# Side-chain choices in a minibinder against an ACT domain

The starting design, a 77-residue minibinder, sat with its third strand paired along a strand of its target, an ACT domain-containing protein from Candidatus Micrarchaeota. All structures and binding effects described here were computed, not measured.

Target sequence: MKEITIVTNNEVGSLAAIAEVLGGVGVNIEAISAYGRDNEAIFRVITNDYTTAVKSLSKLPTVKRVKEADVLIVKLMNRPGELGKMTRRLSNRGVNLESLYIVSRKQDFTEVAVKPQENQFPLAKEILGIK

Starting binder: SALADILEAAGYEDIEIEVAYAGPYDEDGTKMLALVSAVITLPKTGARFRLTFMVIYPPDEDPDETSKEDNRKIISN

Binder Arg50 and Thr52 formed backbone hydrogen bonds along target Ile32 to Ala34. On one flank, binder Tyr21 and Leu35 lay against target Leu83; on the other, the binder's second helix and tail reached target Gly13 and Leu15. Below, target residues are always identified as such, and all others belong to the binder. Each design was built from the best so far, called the incumbent, and compared with it.

## The loops and the paired strand

Design 1, Y12L + Y25F + L42H, changed loop tyrosines resting on target Leu15 and Thr87, respectively, and a second-strand leucine touching target Ala19. It ranked far worse. His42 reached target Ala19 and Glu20, but neither new loop residue kept a stable contact, which may explain the decline.

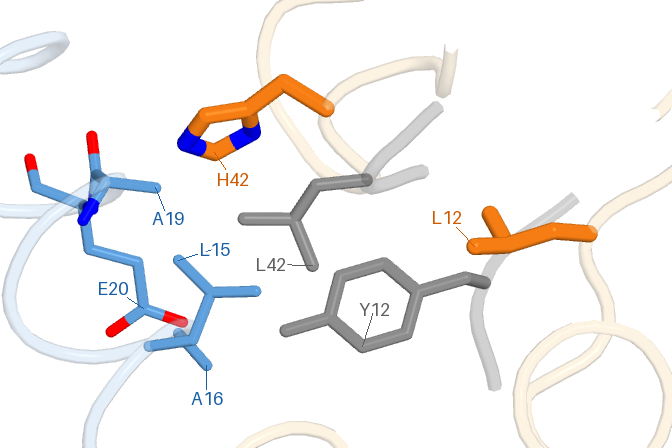
L42H and Y12L near target Leu15, Ala16, Ala19 and Glu20, with old side chains gray, new ones orange and target residues blue. Dashes in these pictures mark polar contacts in a single prediction; the text follows the consensus of the predictions, so the two can differ.

Design 2, N77V, replaced the terminal asparagine, which grazed target Val12, Gly13 and Ala16. The substitution was predicted to be tolerated, with no clear gain, and was not kept. Val77 met target Leu15, but the binder shifted and Thr52 lost its backbone bond to target Ala34, perhaps cancelling any benefit.

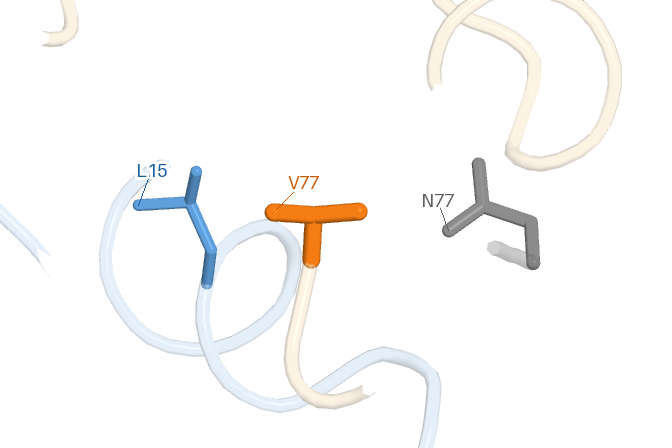
N77V beside target Leu15, with the old binder superimposed on the new pose.

Design 3, R50M, altered a third-strand arginine that lay against target Ile102 and close to target Arg105. It ranked better and became the incumbent. Met50 preserved the backbone bond to target Ile32 and packed against both target Ile102 and Arg105. Removing a positive charge beside another probably relieved repulsion.

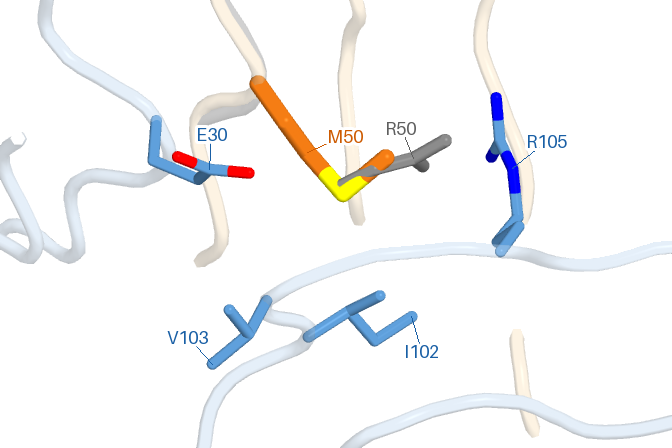
R50M among target Glu30, Ile102, Val103 and Arg105.

Design 4 carried Y12I + I75H. Tyr12 had covered target Leu15 and hydrogen-bonded to the backbone of target Ala16, while helical Ile75 brushed the same leucine. The pair was predicted to be very damaging, and no reliable binding pose emerged. Isoleucine lacks tyrosine's reach and hydroxyl, and histidine is more polar than isoleucine, so either change could have been responsible.

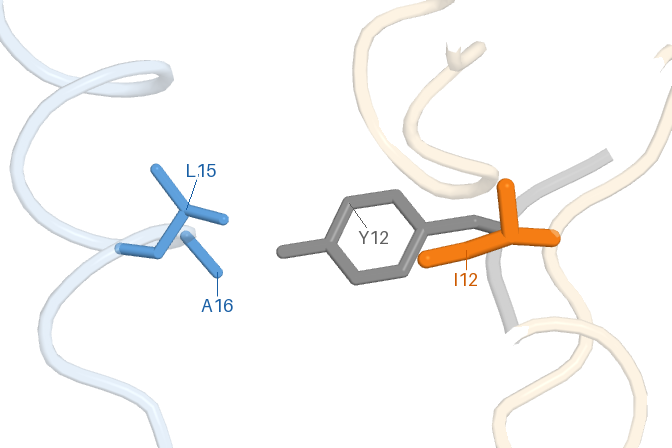
Y12I beside target Leu15 and Ala16.

Design 5 combined E16Y + T52F + S76M. Glu16, in the first strand, had no regular partner, and Ser76 bonded to target Gly13 through its backbone. Besides pairing the strands, Thr52 touched target Tyr101 and hydrogen-bonded to the backbone of target Ile102. The design ranked far worse. Tyr16 stayed unengaged and Met76 added contact with target Val12, while Phe52 gained packing but lost the bond to target Ile102. That polar interaction may have mattered more than added bulk.

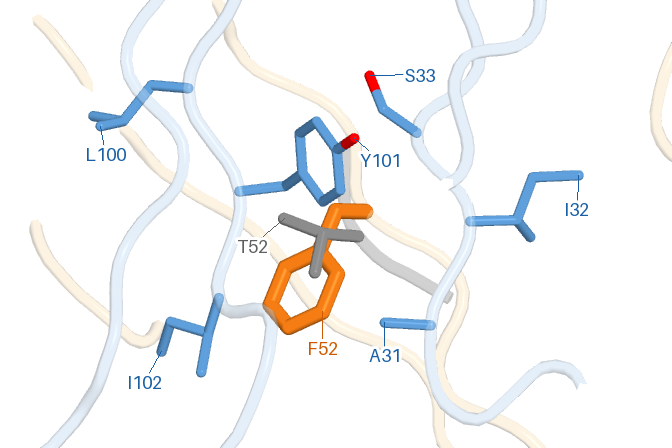
T52F with target Ala31, Ile32, Tyr101 and Ile102.

Design 6, L35V + V39D + M50F, changed Leu35, which contacted target Leu83, Leu100 and Tyr101; Val39, which had no lasting contact; and Met50, beside target Ile102 and Arg105. It ranked about level, so the incumbent stayed. Phe50 spread across target Ala31 and Ile102 through Arg105, Asp39 found no partner, and Val35 scarcely reached target Leu100. Gains and losses in packing plausibly balanced.

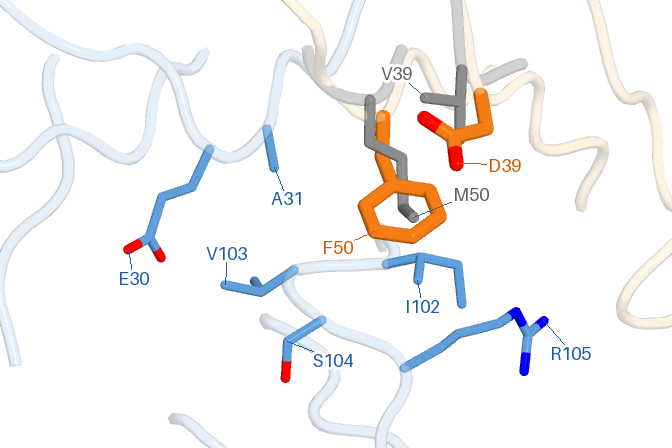
M50F and V39D, with target Glu30, Ala31 and Ile102 through Arg105.

## The second helix and the sheet

Design 7, L35P + M50K + K73H, replaced the same leucine and methionine, along with a helical lysine lying on target Asn10 and Val12. It was expected to reduce affinity sharply, and its placement was uncertain. Proline removes a backbone hydrogen-bond donor and may have distorted the second strand, while Lys50 restored a positive charge at the position facing target Arg105.

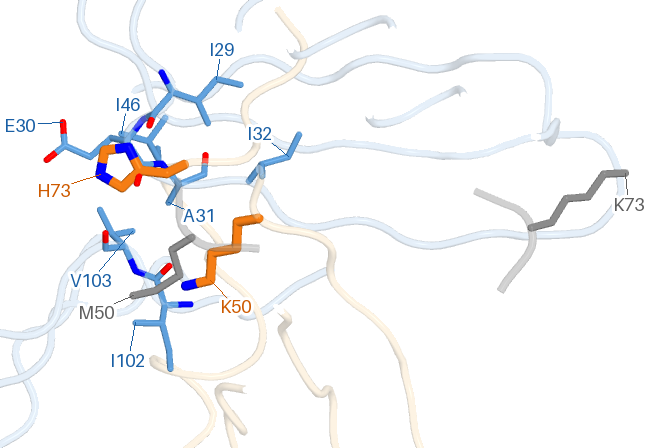
M50K and K73H superimposed on the earlier pose, with target Ile29 through Ile32, Ile102 and Val103.

Design 8, M50R + D70Q, exchanged the methionine against target Ile102 and Arg105 and a helical aspartate with no persistent contact in the incumbent. It ranked better and was carried forward. Arg50 made backbone bonds to target Glu30 and Ile32, while Gln70 had no stable partner. This design differed from the start only by D70Q, which isolates that substitution as favorable. Asp70 had originally sat near target Asp38, so reduced repulsion is a reasonable inference.

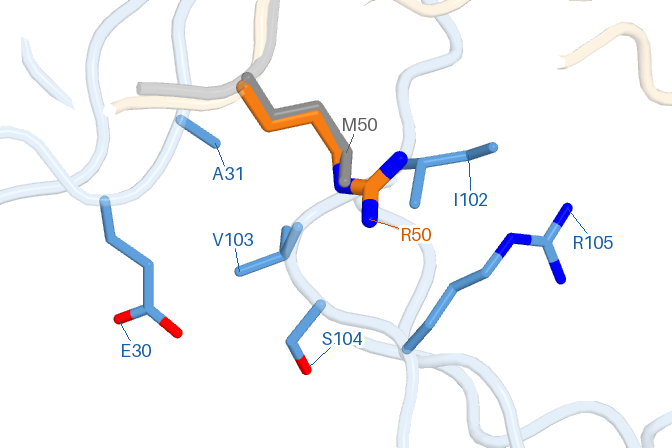
M50R near target Glu30, Ile102 and Arg105.

Design 9 introduced L33A + L51F + K73Y. Leu33 had touched target Thr87, Leu51 target Leu15 and Ile32, and Lys73 target Asn10 through Val12. The combination ranked far worse. Phe51 extended to target Ser33 and Ala34, but Ala33 and Tyr73 made only glancing contacts, and Thr52 lost its backbone bond to target Ala34. The larger ring at 51 possibly disturbed strand pairing.

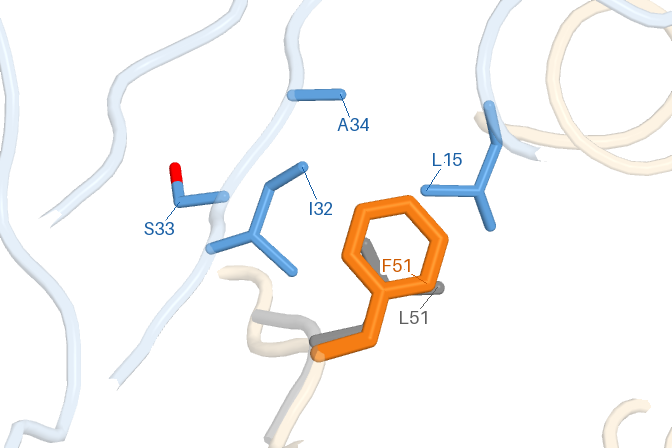
L51F beside target Leu15, Ile32, Ser33 and Ala34.

Design 10, A22G + F49M + S76A, altered Ala22 on target Leu83, Phe49 on target Ala19, Ile29 and Ile32, and Ser76 at target Gly13. It was predicted to be tolerated but did not displace the incumbent. Gly22 made little contact and Met49 lost target Ala19, whereas Ala76 kept its backbone bond and added packing with target Val12, perhaps in compensation.

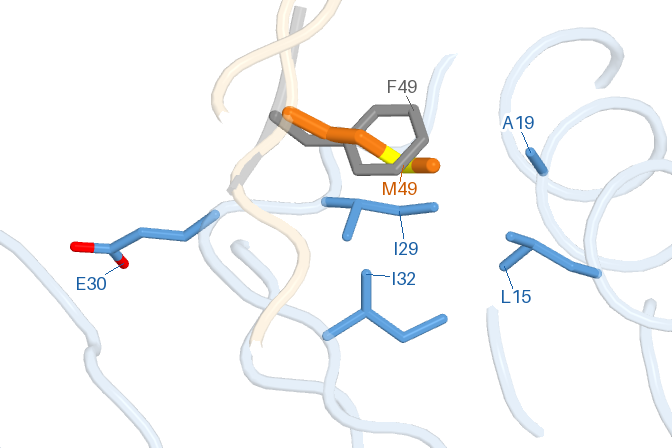
F49M with target Ala19, Ile29 and Ile32.

Design 11, A22S + R50D + K73L, changed the alanine on target Leu83, the arginine on target Ile102 and the lysine along target Asn10 through Val12. Predicted to be advantageous, it became the incumbent. Asp50 formed a salt bridge with target Arg105, Leu73 retained the lysine's contacts, and Ser22 disengaged. Nearby, Tyr21 gained hydrogen bonds to target Asn78 and Thr110. Complementary charge is an attractive explanation, although no substitution was tested alone.

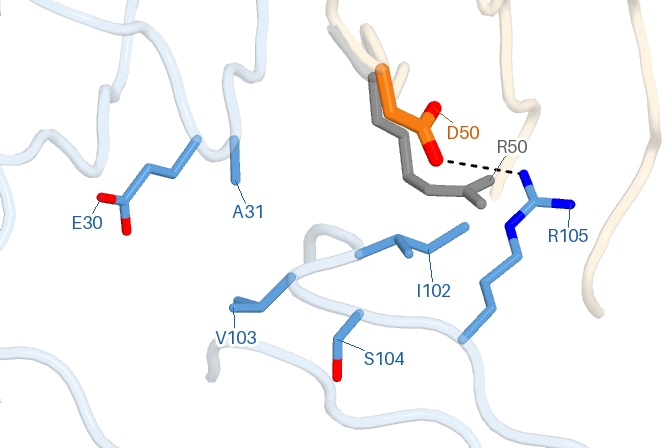
R50D near target Glu30, Ile102 and Arg105.

Design 12, D50H + F53E, replaced the aspartate paired with target Arg105 and a third-strand phenylalanine over target Ala34. It ranked worse. His50 packed broadly but made no salt bridge, Glu53 hardly met target Ala34, and Tyr21 lost its new hydrogen bonds. Any of these losses could have contributed.

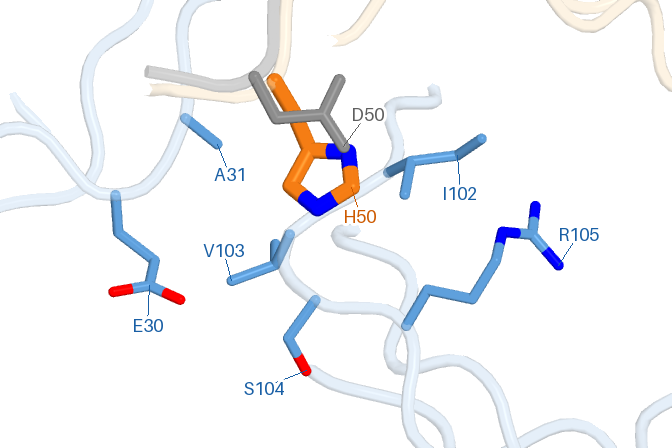
D50H with target Glu30, Ala31 and Ile102 through Arg105.

Design 13, T52L + N71D, changed residues hydrogen-bonded to the target backbone, Thr52 at target Ile102 and helical Asn71 at target Gly36. It was predicted to be severely damaging and gave no dependable pose. Neither new side chain ordinarily donates a hydrogen bond, which may have weakened both attachment points.

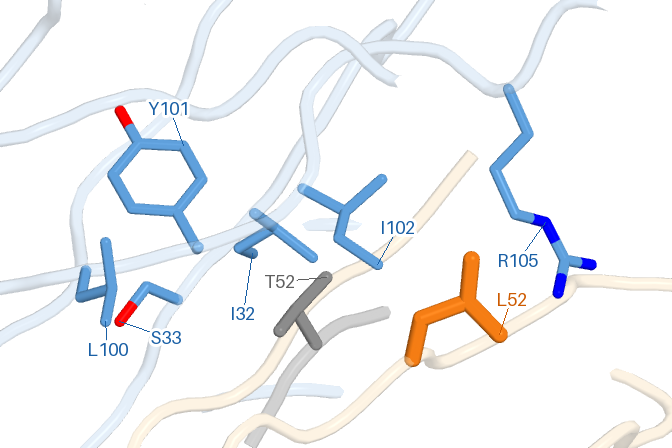
T52L among target Ile32, Ser33, Tyr101 and Ile102.

Design 14, Q70E, altered a glutamine that now rested on target Tyr35. This single substitution was expected to reduce affinity greatly. Glu70 only skimmed that tyrosine, and Tyr12 and Leu42 lost contacts elsewhere. Because glutamine and glutamate are nearly the same size, charge was the likely cause, consistent with the earlier preference for glutamine over aspartate.

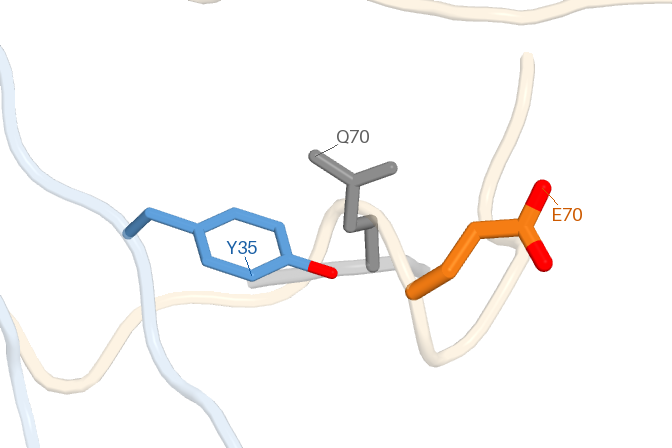
Q70E beside target Tyr35, with the old binder superimposed on the new pose.

## The faces of the binder's sheet

Design 15, I40K + L42I, changed second-strand residues: Ile40 lightly touched target Leu15, and Leu42 lay against target Ala19 and Glu20. It ranked far worse, and no trustworthy complex was obtained. Lysine may have brought charge into a nonpolar environment, but there were no reliable contacts to confirm this.

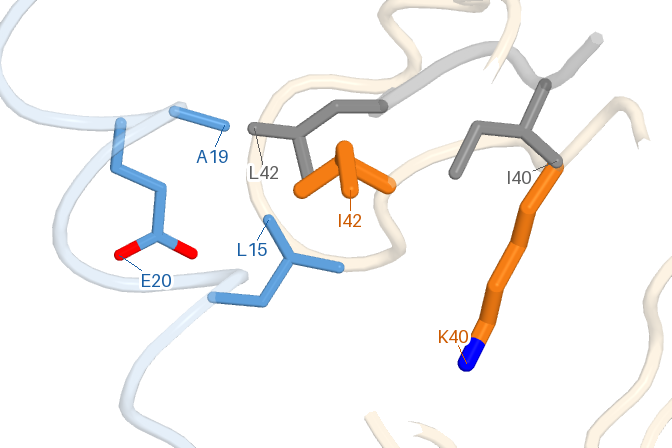
L42I and I40K near target Leu15, Ala19 and Glu20.

Design 16, M54F, replaced a third-strand methionine lying on target Ser99 and Leu100. It was predicted to be highly damaging. Phe54 kept those contacts and added target Leu97 and Glu98, but Tyr21 traded its hydrogen bonds with target Asn78 and Thr110 for bonding to target Thr87. The rigid ring may have forced an adjustment that flexible methionine avoided.

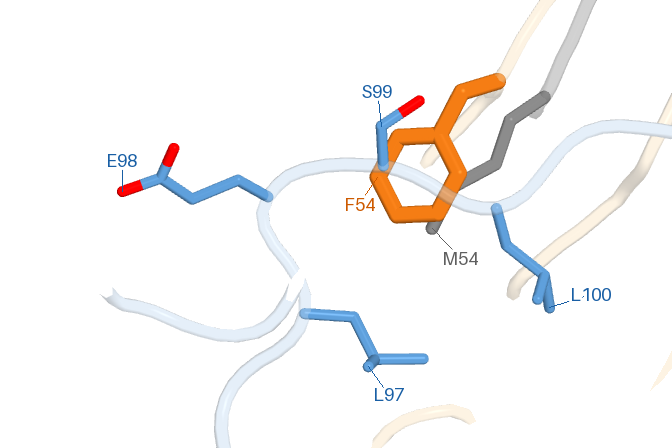
M54F along target Leu97, Glu98, Ser99 and Leu100.

Design 17 carried Y21E + L33M + L35P. In addition to its hydrogen bonds, Tyr21 had nestled against target Leu76, Leu83 and Thr110, while Leu33 touched target Leu83 and Leu35 target Leu100. The design ranked far worse and could not be placed with confidence. A charge facing leucines and a proline within a strand were both plausible causes.

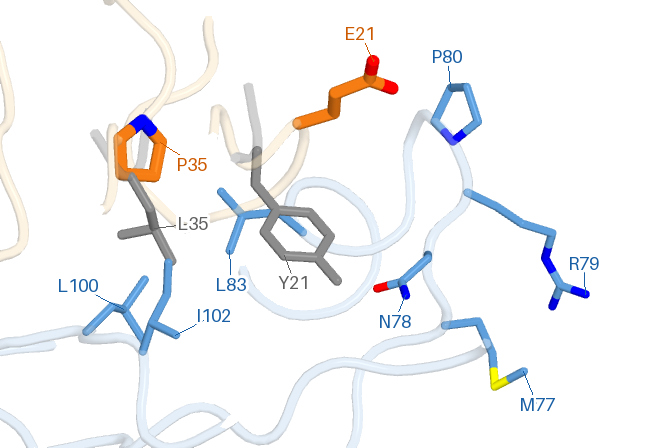
Y21E and L35P superimposed on the earlier pose, with target Asn78, Leu83 and Leu100.

## The whole interface

Design 11 was the best overall. It carried A22S + R50D + D70Q + K73L relative to the start, ranked far better than that design, and had a confidently predicted interface.

Best binder: SALADILEAAGYEDIEIEVAYSGPYDEDGTKMLALVSAVITLPKTGARFDLTFMVIYPPDEDPDETSKEQNRLIISN

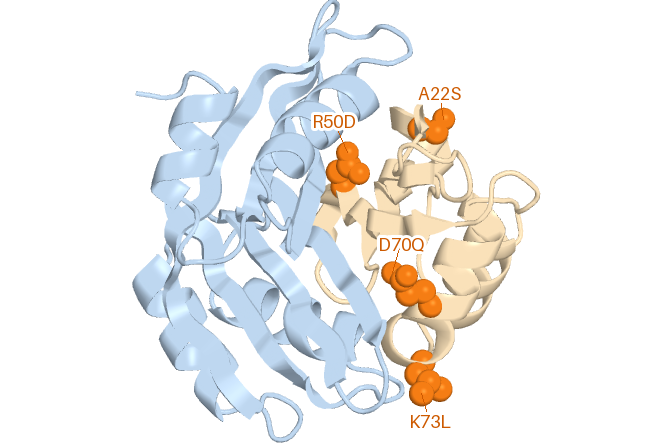
The whole complex, with the target pale blue, the binder pale orange and side chains that differ from the start as orange spheres.

The predictions favor a binder that pairs a strand with target Ile32 to Ala34 and keeps a small hydrogen-bonding threonine at position 52. Around it, they favor nonpolar side chains at 49, 51 and 53, and methionine over phenylalanine at 54. Position 50 faces target Arg105: methionine outranked arginine there, and the best design used a salt-bridging aspartate.

On the flanks, the favored arrangement has tyrosines at 12 and 21 that both pack and hydrogen-bond, supported by leucines at 33, 35 and 42. In the second helix, it has neutral glutamine at 70, a hydrogen-bond donor at 71, and aliphatic side chains at 73 and 74.

The predictions argue most directly against negative charge at 70 and phenylalanine at 54. Combined substitutions also caution against proline at 35, lysine at 40 and large nonpolar residues at 52. Added packing often accompanied a worse ranking when existing hydrogen bonds or salt bridges were lost.